Binding this site on a Bacteroidota NADH-quinone oxidoreductase meant covering nonpolar side chains interspersed with charged ones, without leaving buried polar groups unpaired. All structures and outcomes described here were computed, and none was measured.

The target sequence was: MTNDVLKIKLAELLPAATFEEGTEWITIQLSPQDFSTSMQLLYRDDLLSMNYLFCLTCVDWKTHLTMVYHLTSTTHRCPLVIKVKLENTKPEIETVSHFWKTAIFHEREVYEMFGVNFLNHPDLRLLILPDGWEGKNPMRKDFEDPVNMIKL

The starting 69-residue minibinder was: SLMARLMRIALLKRIVRALVLFFRRVFGPGSPAFQPAYPLYRRLWKMEQDVLEEDSDDDDDDDDRRRRR

Structure prediction before any mutation:
């Protein structure tokens, strides 16, 4: 599968998705409203065969957060990048852990480091951070007291 | 490439996570693995964010001057 074929199929499957220009891998933006349905369609589509989630992370732009998901197929190996902008006040997004089981721990990492609430996650809690660090979110750009956070 | 760097960072984060979780399962919540693991783990997250910010077309290049916004 080439990037051109992937783009044509994505435009058909996800008509509300916005394609970014000039990217190494096909990159789409989804609204939070369309996210859950779109990810389900990507998971279930036999031609796309997007069965491998290999990156799930977040970027803090100060004005908003961007969730970043990387999908591929173990057969055709064409990568797809999905971006979702979240408001940085009470950021939330639907879990994808029911489709890609590796997301269980990826989402816990983003939860603890950025404070994103993954709705319907089976076990959303701190992963690496110590007890009492809920809400501290050390990768947020407004994180201001690293001495108290580091030395606990 | 840019994507190859992201994949390497993602792999390193998975390794650190697996080691911390393994030590917590074996030694309980007081495991000493967290203290040395946290600075590395946060550095890997920072490296990943820097790579993703470099790939963006946004003009957000003076972050170190605005850390208290």
């Amino acid at each position: 599968m080439t990037n051109d074929v992937l783009k044509i199929k994505l435009a058909e499957l996800l008509p509300a998705a916005t394609f970014e220009e000039g990217t190494e891998w096909i990159t789409i933006q989804l609204s939070p409203q369309d996210f859950s349905t779109s990810m389900q369609l990507l998971y279930r589509d036999d031609l796309l065969s997007m069965n491998y989630l290999f990156c799930l992370t977040c970027v803090d732009w100060k004005t908003h957060l961007t969730m970043v998901y990387h999908l591929t197929s173990t057969t055709h190996r064409c990568p797809l990048v999905i971006k979702v902008k979240l408001e940085n006040t009470k950021p939330e997004i639907e879990t994808v852990s029911h489709f890609w089981k590796t997301a269980i721990f990826h989402e816990r990492e983003v939860y603890e480091m950025f404070g994103v609430n993954f709705l319907n996650h089976p076990d959303l809690r701190l992963l690496i951070l110590p007890d009492g660090w809920e809400g501290k979110n050390p990768m947020r750009k407004d994180f201001e007291d690293p001495v108290n956070m580091i030395k606990l | 490439s840019l994507m190859a760097r992201l994949m390497r960072i993602a792999l390193l984060k998975r390794i650190v996570r697996a080691l911390v979780l393994f030590f917590r399962r074996v030694f309980g919540p007081g495991s000493p693995a967290f203290q040395p693991a946290y600075p590395l783990y946060r550095r890997l997250w920072k490296m990943e964010q820097d790579v993703l910010e470099e790939d963006s077309d946004d003009d957000d290049d003076d972050d170190d001057r605005r850390r208290r916004r």

Binder helix 1 ran past target W25, F54, E109 and I128, while helix 2 met target T57, V59, W61, M113 and M139. Each trial applied substitutions to the reference, the best design up to that point, beginning with the starting binder.

Trial 1 combined M3R, A10L and Y38E. In binder helix 1, M3 had touched target E24 and W25, and A10 had no steady partner; Y38 in helix 2 had touched target L129 and I150. The variant's affinity was estimated to be close to that of the reference, which was retained. R3 added a salt bridge to target E24, L10 reached target C55, and E38 lay against target L129 and P130. Gains may have offset the loss of the aromatic ring.

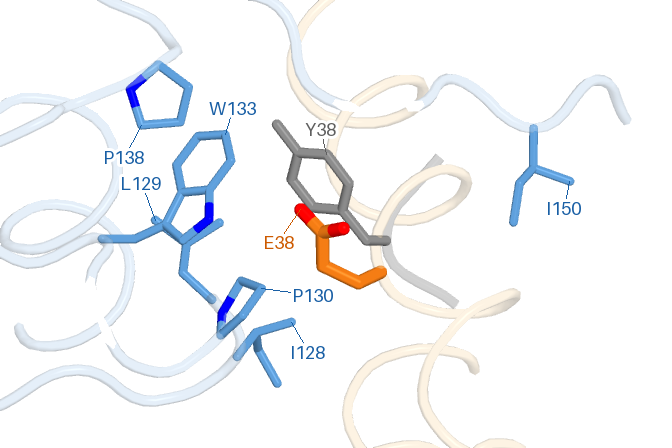
Y38E is shown near target L129, P130 and I150, with the old side chain gray, the new one orange and target residues blue. Only one of the repeated predictions is pictured each time, with dashes for its possible hydrogen bonds; some don't hold up in repeat predictions, and the text doesn't count them.

Trial 2 introduced R17Y, S56W and R66W. Binder R17 had formed a salt bridge with target E109 and touched I128, loop residue S56 had touched target W61, and R66 had no steady contact. For binding, the set was predicted to be detrimental. Y17 met target F105, L127 and I128, but neither tryptophan found a partner. The added nonpolar contact apparently did not repay the lost ion pair.

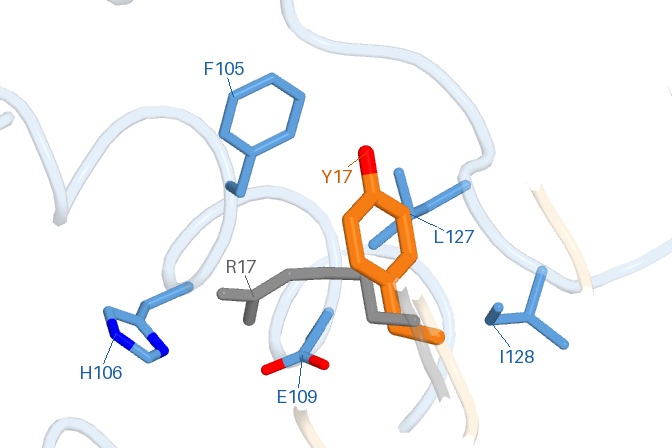
R17Y is shown with target F105, E109, L127 and I128.

Trial 3 comprised R17H, R24D and D63E. Binder R17 had paired with target E109, R24 in helix 1 had hydrogen-bonded to the backbone of target L127 and I128, and D63 was free. In simulations, the variant was predicted to bind less favorably than the reference. It could not be placed reliably, so its contacts were unknown. Histidine is short and mostly uncharged, and aspartate cannot donate hydrogen bonds to backbone carbonyls, so either may have contributed.

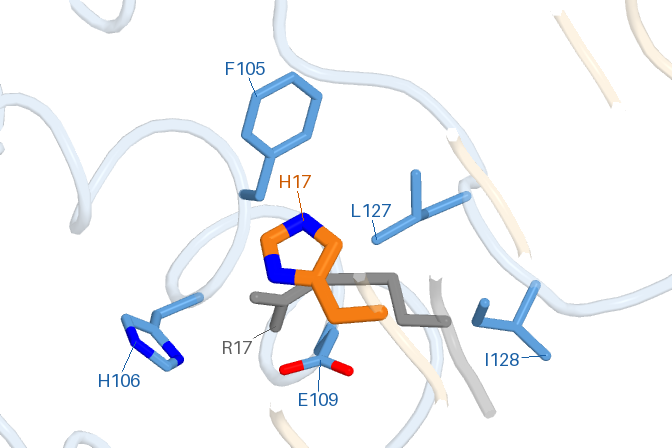
R17H is shown with target H106, E109 and I128.

Trial 4 paired A10L with D59A in helix 3; neither binder residue had held a steady contact. With these substitutions, predicted binding went up, and the variant became the reference. L10 met target C55, A59 grazed target E20, and binder Y38 gained target P138 and M149. Leucine plausibly filled vacant space, while alanine removed a charge near an acidic residue. Because A10L had also appeared in the neutral first trial, it could not be credited alone.

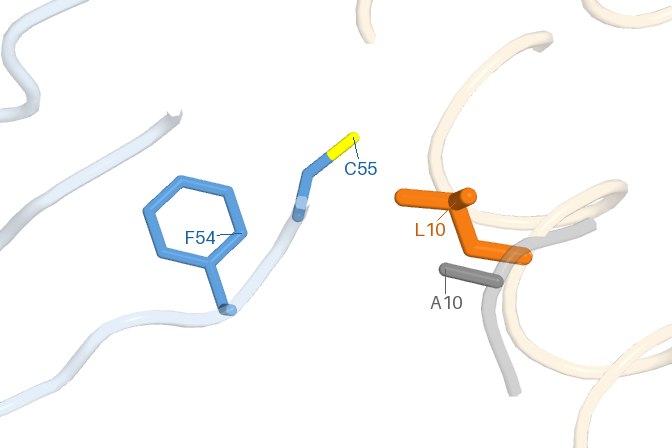
A10L is shown beside target F54 and C55.

Trial 5 tested L2E, R24M and L52V. Binder L2 had brushed target E24, R24 had bonded to the backbone of target L127 and I128, and L52 in helix 2 had rested on target V59. Affinity was estimated to be far lower than that of the reference. V52 touched target V59 and V68, but M24 kept only nonpolar contact with target I128, and E2 approached the like-charged target E24. Lost hydrogen bonds and repulsion were both plausible causes.

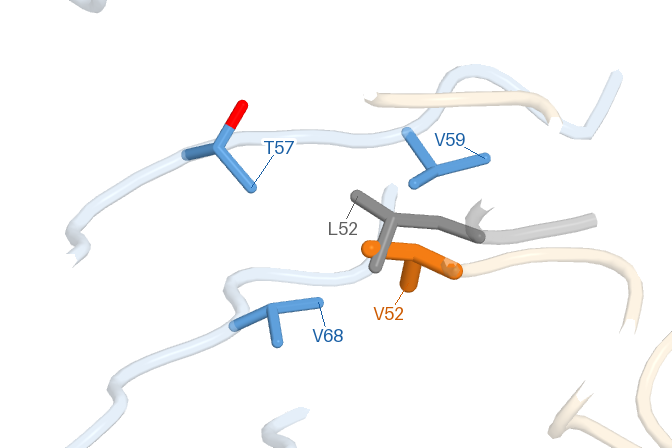
L52V is shown with target T57, V59 and V68.

Trial 6 combined R17G, Y38M, P39L and E48K. Binder R17 had paired with target E109; in helix 2, Y38 had touched target W133, P138 and M149, P39 had skimmed target M149, and E48 had hydrogen-bonded to target T57. The combination was predicted to be detrimental. G17 made almost no contact, M38 shifted to target I128, L39 was unengaged, and K48 still bonded to target T57. Binder K13 took over the salt bridge, but perhaps could not offset reduced packing and glycine's poor helix propensity.

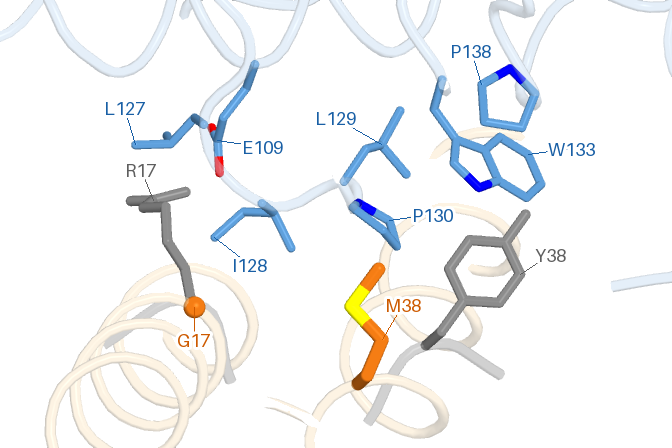
Y38M and R17G are shown with target E109, I128, W133 and P138.

Trial 7 introduced R42E, E48Q and A59K. Binder R42 in helix 2 had hydrogen-bonded to the backbone of target P138, E48 had bonded to target T57, and A59 had grazed target E20. The variant was computed to bind far less favorably than the reference. No dependable binding arrangement emerged. Glutamate at position 42 could not donate to a backbone carbonyl, one possible explanation.

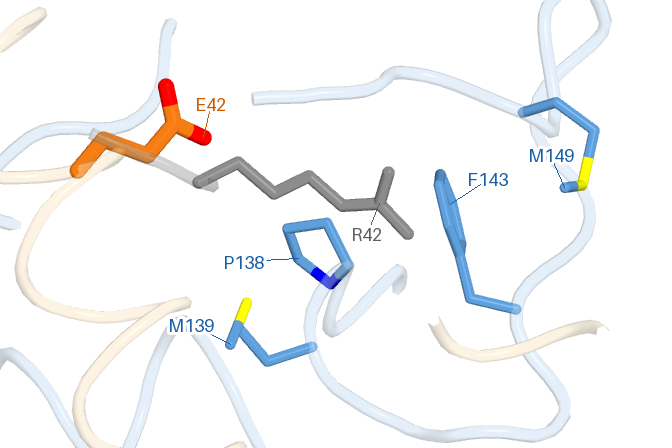
R42E is shown with target P138, M139 and F143.

Trial 8 made Y38Q, R42Q, Q49R and E53Y, all in binder helix 2. Y38 had touched target W133, P138 and M149, and R42 the target P138 backbone; Q49 and E53 had met target V59, with E53 also touching target W61 and pairing with K141. Predicted binding fell sharply. The binder's position was again uncertain, so the loss could not be traced to particular contacts.

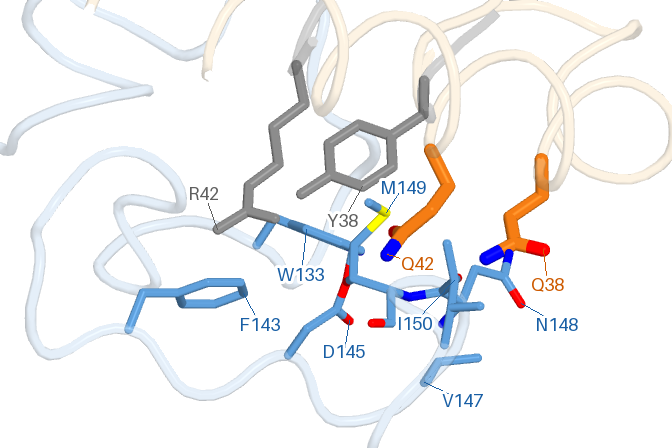
Y38Q and R42Q are shown near target W133, F143 and M149, with the variant laid onto the earlier design's pose.

Trial 9 comprised R24K, F34Y and D62N. Binder R24 had bonded to the backbone of target L127 and I128, F34 in helix 2 had lain against target I128, L129 and P130, and D62 was free. Estimated affinity exceeded that of the reference, and all three substitutions were carried forward. K24 bonded to the backbone of target L127 and L129, Y34 bonded to that of target I128, and N62 remained free. The lysine amine and tyrosine hydroxyl probably satisfied this loop's exposed backbone more fully.

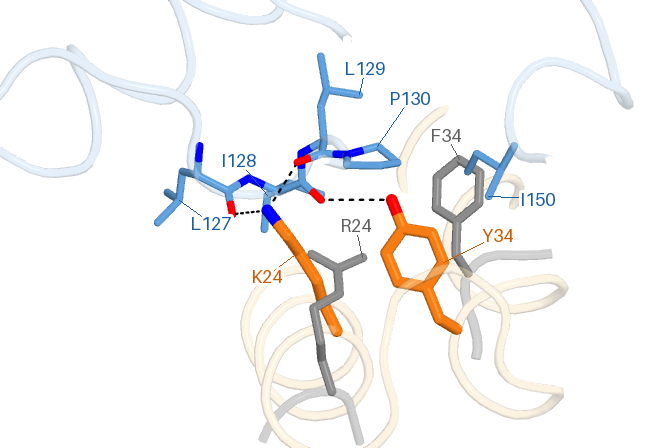
R24K and F34Y are shown with target L127, I128, L129 and P130, with the old binder laid onto the new pose.

Trial 10 paired M3L with E53V. Binder M3 had touched target E24 and W25, and E53 had touched target W61 and formed a salt bridge with K141. The pair was predicted to be strongly detrimental. The complex could not be modelled with confidence. Valine cannot form that salt bridge and suits helices poorly, although M3L may have contributed.

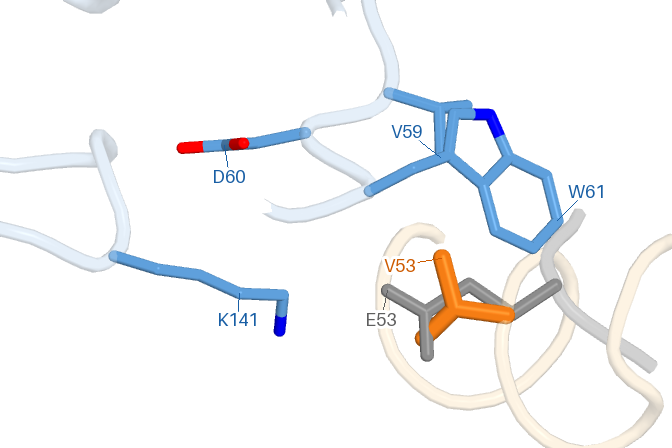
E53V is shown with target V59, W61 and K141.

Trial 11 tested V26T, P39R, R42Y and R69Q. Binder R42 had bonded to the target P138 backbone, touched target M139 and paired with target D145; the other three had no steady contacts. In simulations, the variant was predicted to bind more favorably than the reference, which it replaced. Y42 kept the backbone bond and lay among target M113, P138, M139 and P146, while R39 skimmed target V147 and T26 and Q69 stayed free. A ring with a donor hydroxyl seemed to suit this nonpolar patch, and removing proline may have steadied helix 2.

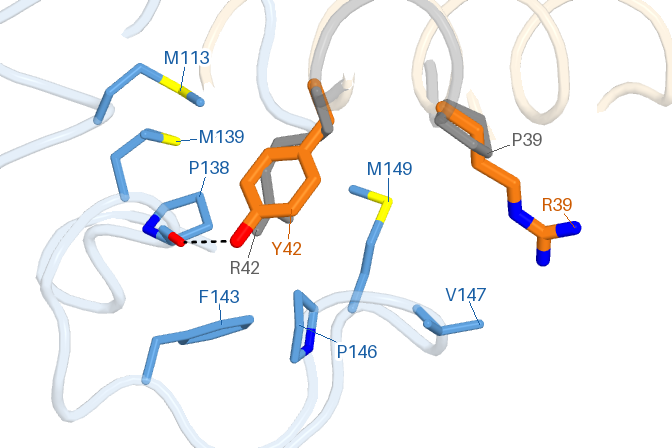
R42Y and P39R are shown with target M113, P138, M139, P146 and V147.

Trial 12 combined K24R, Y41F, Y42D and E53Y. Binder K24 had bonded to the backbone of target L127 and L129, Y41 had hydrogen-bonded to target E109, Y42 had covered the patch around target P138, and E53 had paired with target K141. Predicted binding dropped steeply. R24 gained a salt bridge to target D131, but F41 lost the hydrogen bond, D42 only grazed target M139, and Y53 touched target W61 without the ion pair. The helix 2 losses probably outweighed the gain.

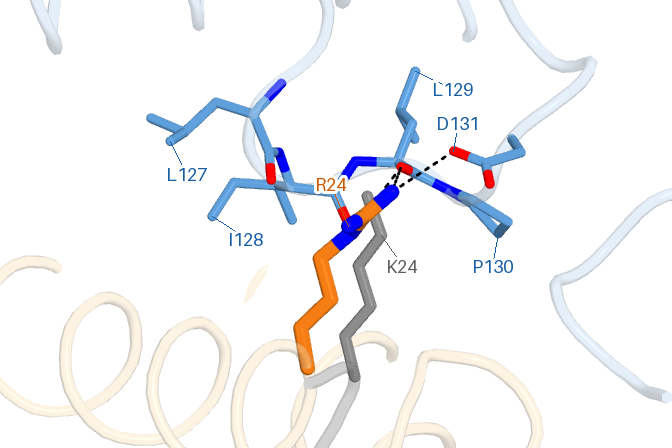
K24R is shown with target L127, I128, L129 and D131.

Trial 13 introduced V20F, Y38V and D58E. Binder V20 in helix 1 had touched target I128, Y38 had touched target I128, L129 and M149, and loop residue D58 had paired with target K85. Affinity was estimated to be far below that of the reference. F20 still met target I128, but V38 and E58 scarcely reached their partners, and binder K24 lost its bond to target L129. Altered side-chain sizes may have spoiled the fit around this loop.

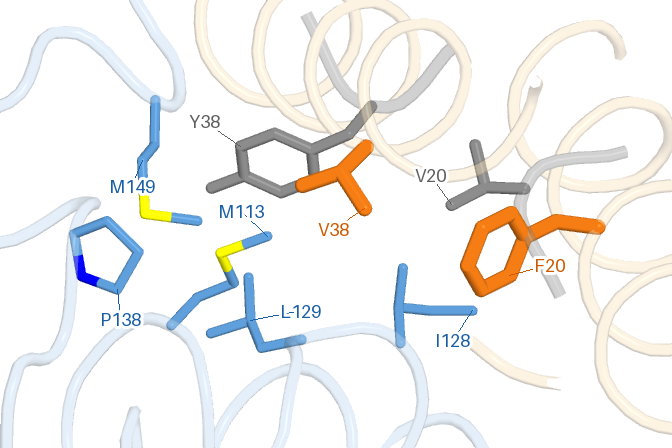
Y38V and V20F are shown with target I128, L129 and M149.

Trial 14 comprised L2Q, R39L, D60A and D64P. Binder L2 and R39 had brushed target E24 and V147, respectively, and D60 and D64 in helix 3 had touched target W61. The set was predicted to be neutral, and the reference stood. Q2 remained marginal, L39 reached target I150, and A60 and P64 left target W61, suggesting that these peripheral contacts mattered little.

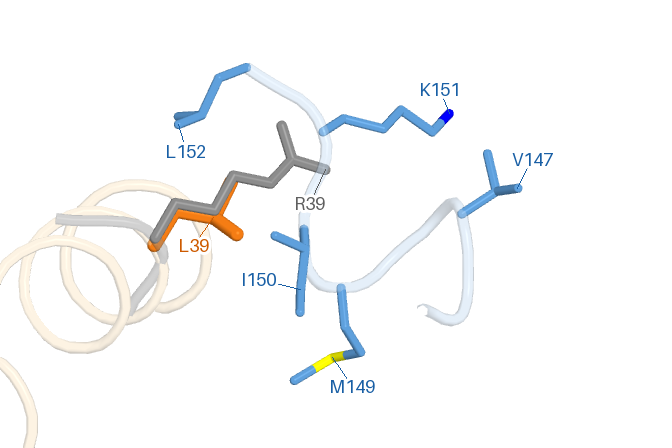
R39L is shown with target V147, M149 and I150.

Trial 15 made M3D, R17Y, Y34L and D55K. Binder M3 had touched target E24 and W25, R17 had paired with target E109, Y34 had bonded to the target I128 backbone, and D55 had grazed target K83. The variant was computed to bind far less favorably than the reference. D3 sat near the like-charged target E24, Y17 touched target L127 and I128 without a salt bridge, and L34 and K55 were unengaged. Repulsion probably compounded the lost polar bonds.

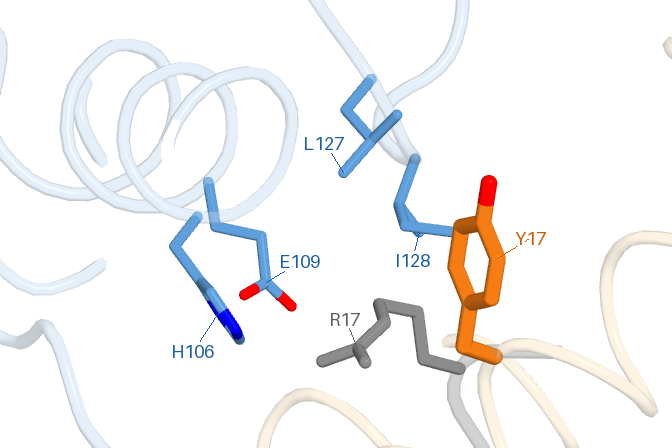
R17Y is shown with target E109, L127 and I128.

Trial 16 tested M7Y, Y42K, E48Q and D64E. Binder M7 in helix 1 had touched target W25 and F54, Y42 the patch around target P138, E48 target T57, and D64 target W61. With these substitutions, predicted binding went down. Y7 kept only target F54, Q48 still bonded to target T57, E64 disengaged, and K42 made only glancing contacts. Lysine probably could not replace the ring's broad packing.

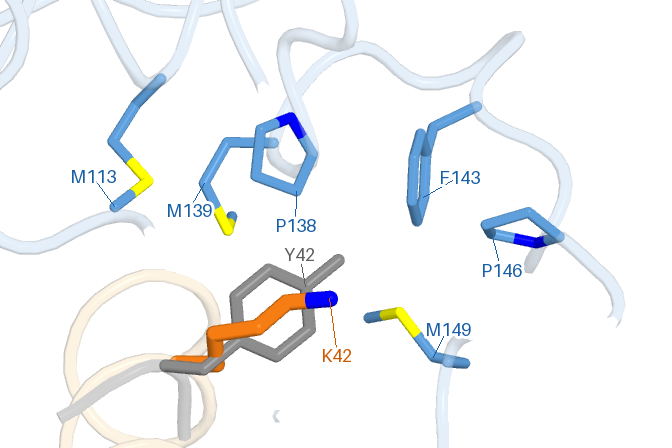
Y42K is shown with target M113, P138, M139 and P146.

The best design was the trial 11 variant, carrying A10L, R24K, V26T, F34Y, P39R, R42Y, D59A, D62N and R69Q. It was predicted to bind far better than the starting binder, with a confidently modelled interface.

Its sequence was: SLMARLMRILLLKRIVRALVLFFKRTFGPGSPAYQPAYRLYYRLWKMEQDVLEEDSDDADDNDDRRRRQ

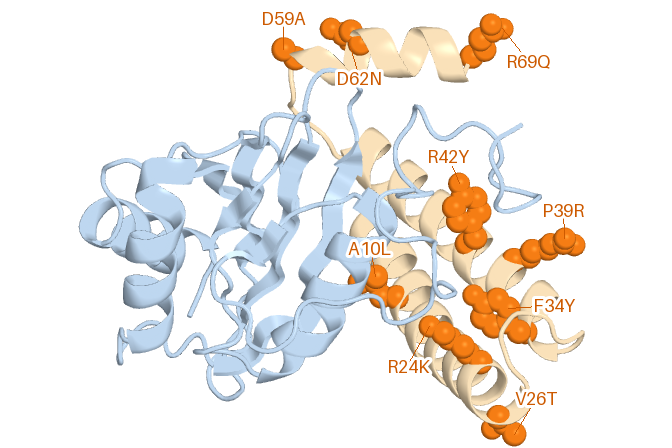
The final complex is shown with the target pale blue, the binder pale orange and side chains differing from the start as orange spheres.

Although no substitution was tested alone, the predictions favored a nonpolar core supported by well-placed polar groups. Binder M3, M7 and L10 covered target W25, F54 and C55, and binder V20, L21 and Y38 surrounded target I128. Binder Y42 and the never-varied W45 supplied aromatic surface around target M113 and M139. Hydrogen-bond donors were favored at binder positions 24, 34 and 42, facing the backbone of target L127 to L129 and P138. The preferred polar pairings were binder R17 and Y41 with target E109, binder E48 with target T57, and binder E53 with target K141. The predictions disfavored sets that removed these pairings, shrank binder position 38 to valine, put an acid or lysine at position 42, or placed acids near target E24, whereas helix 3 appeared more tolerant.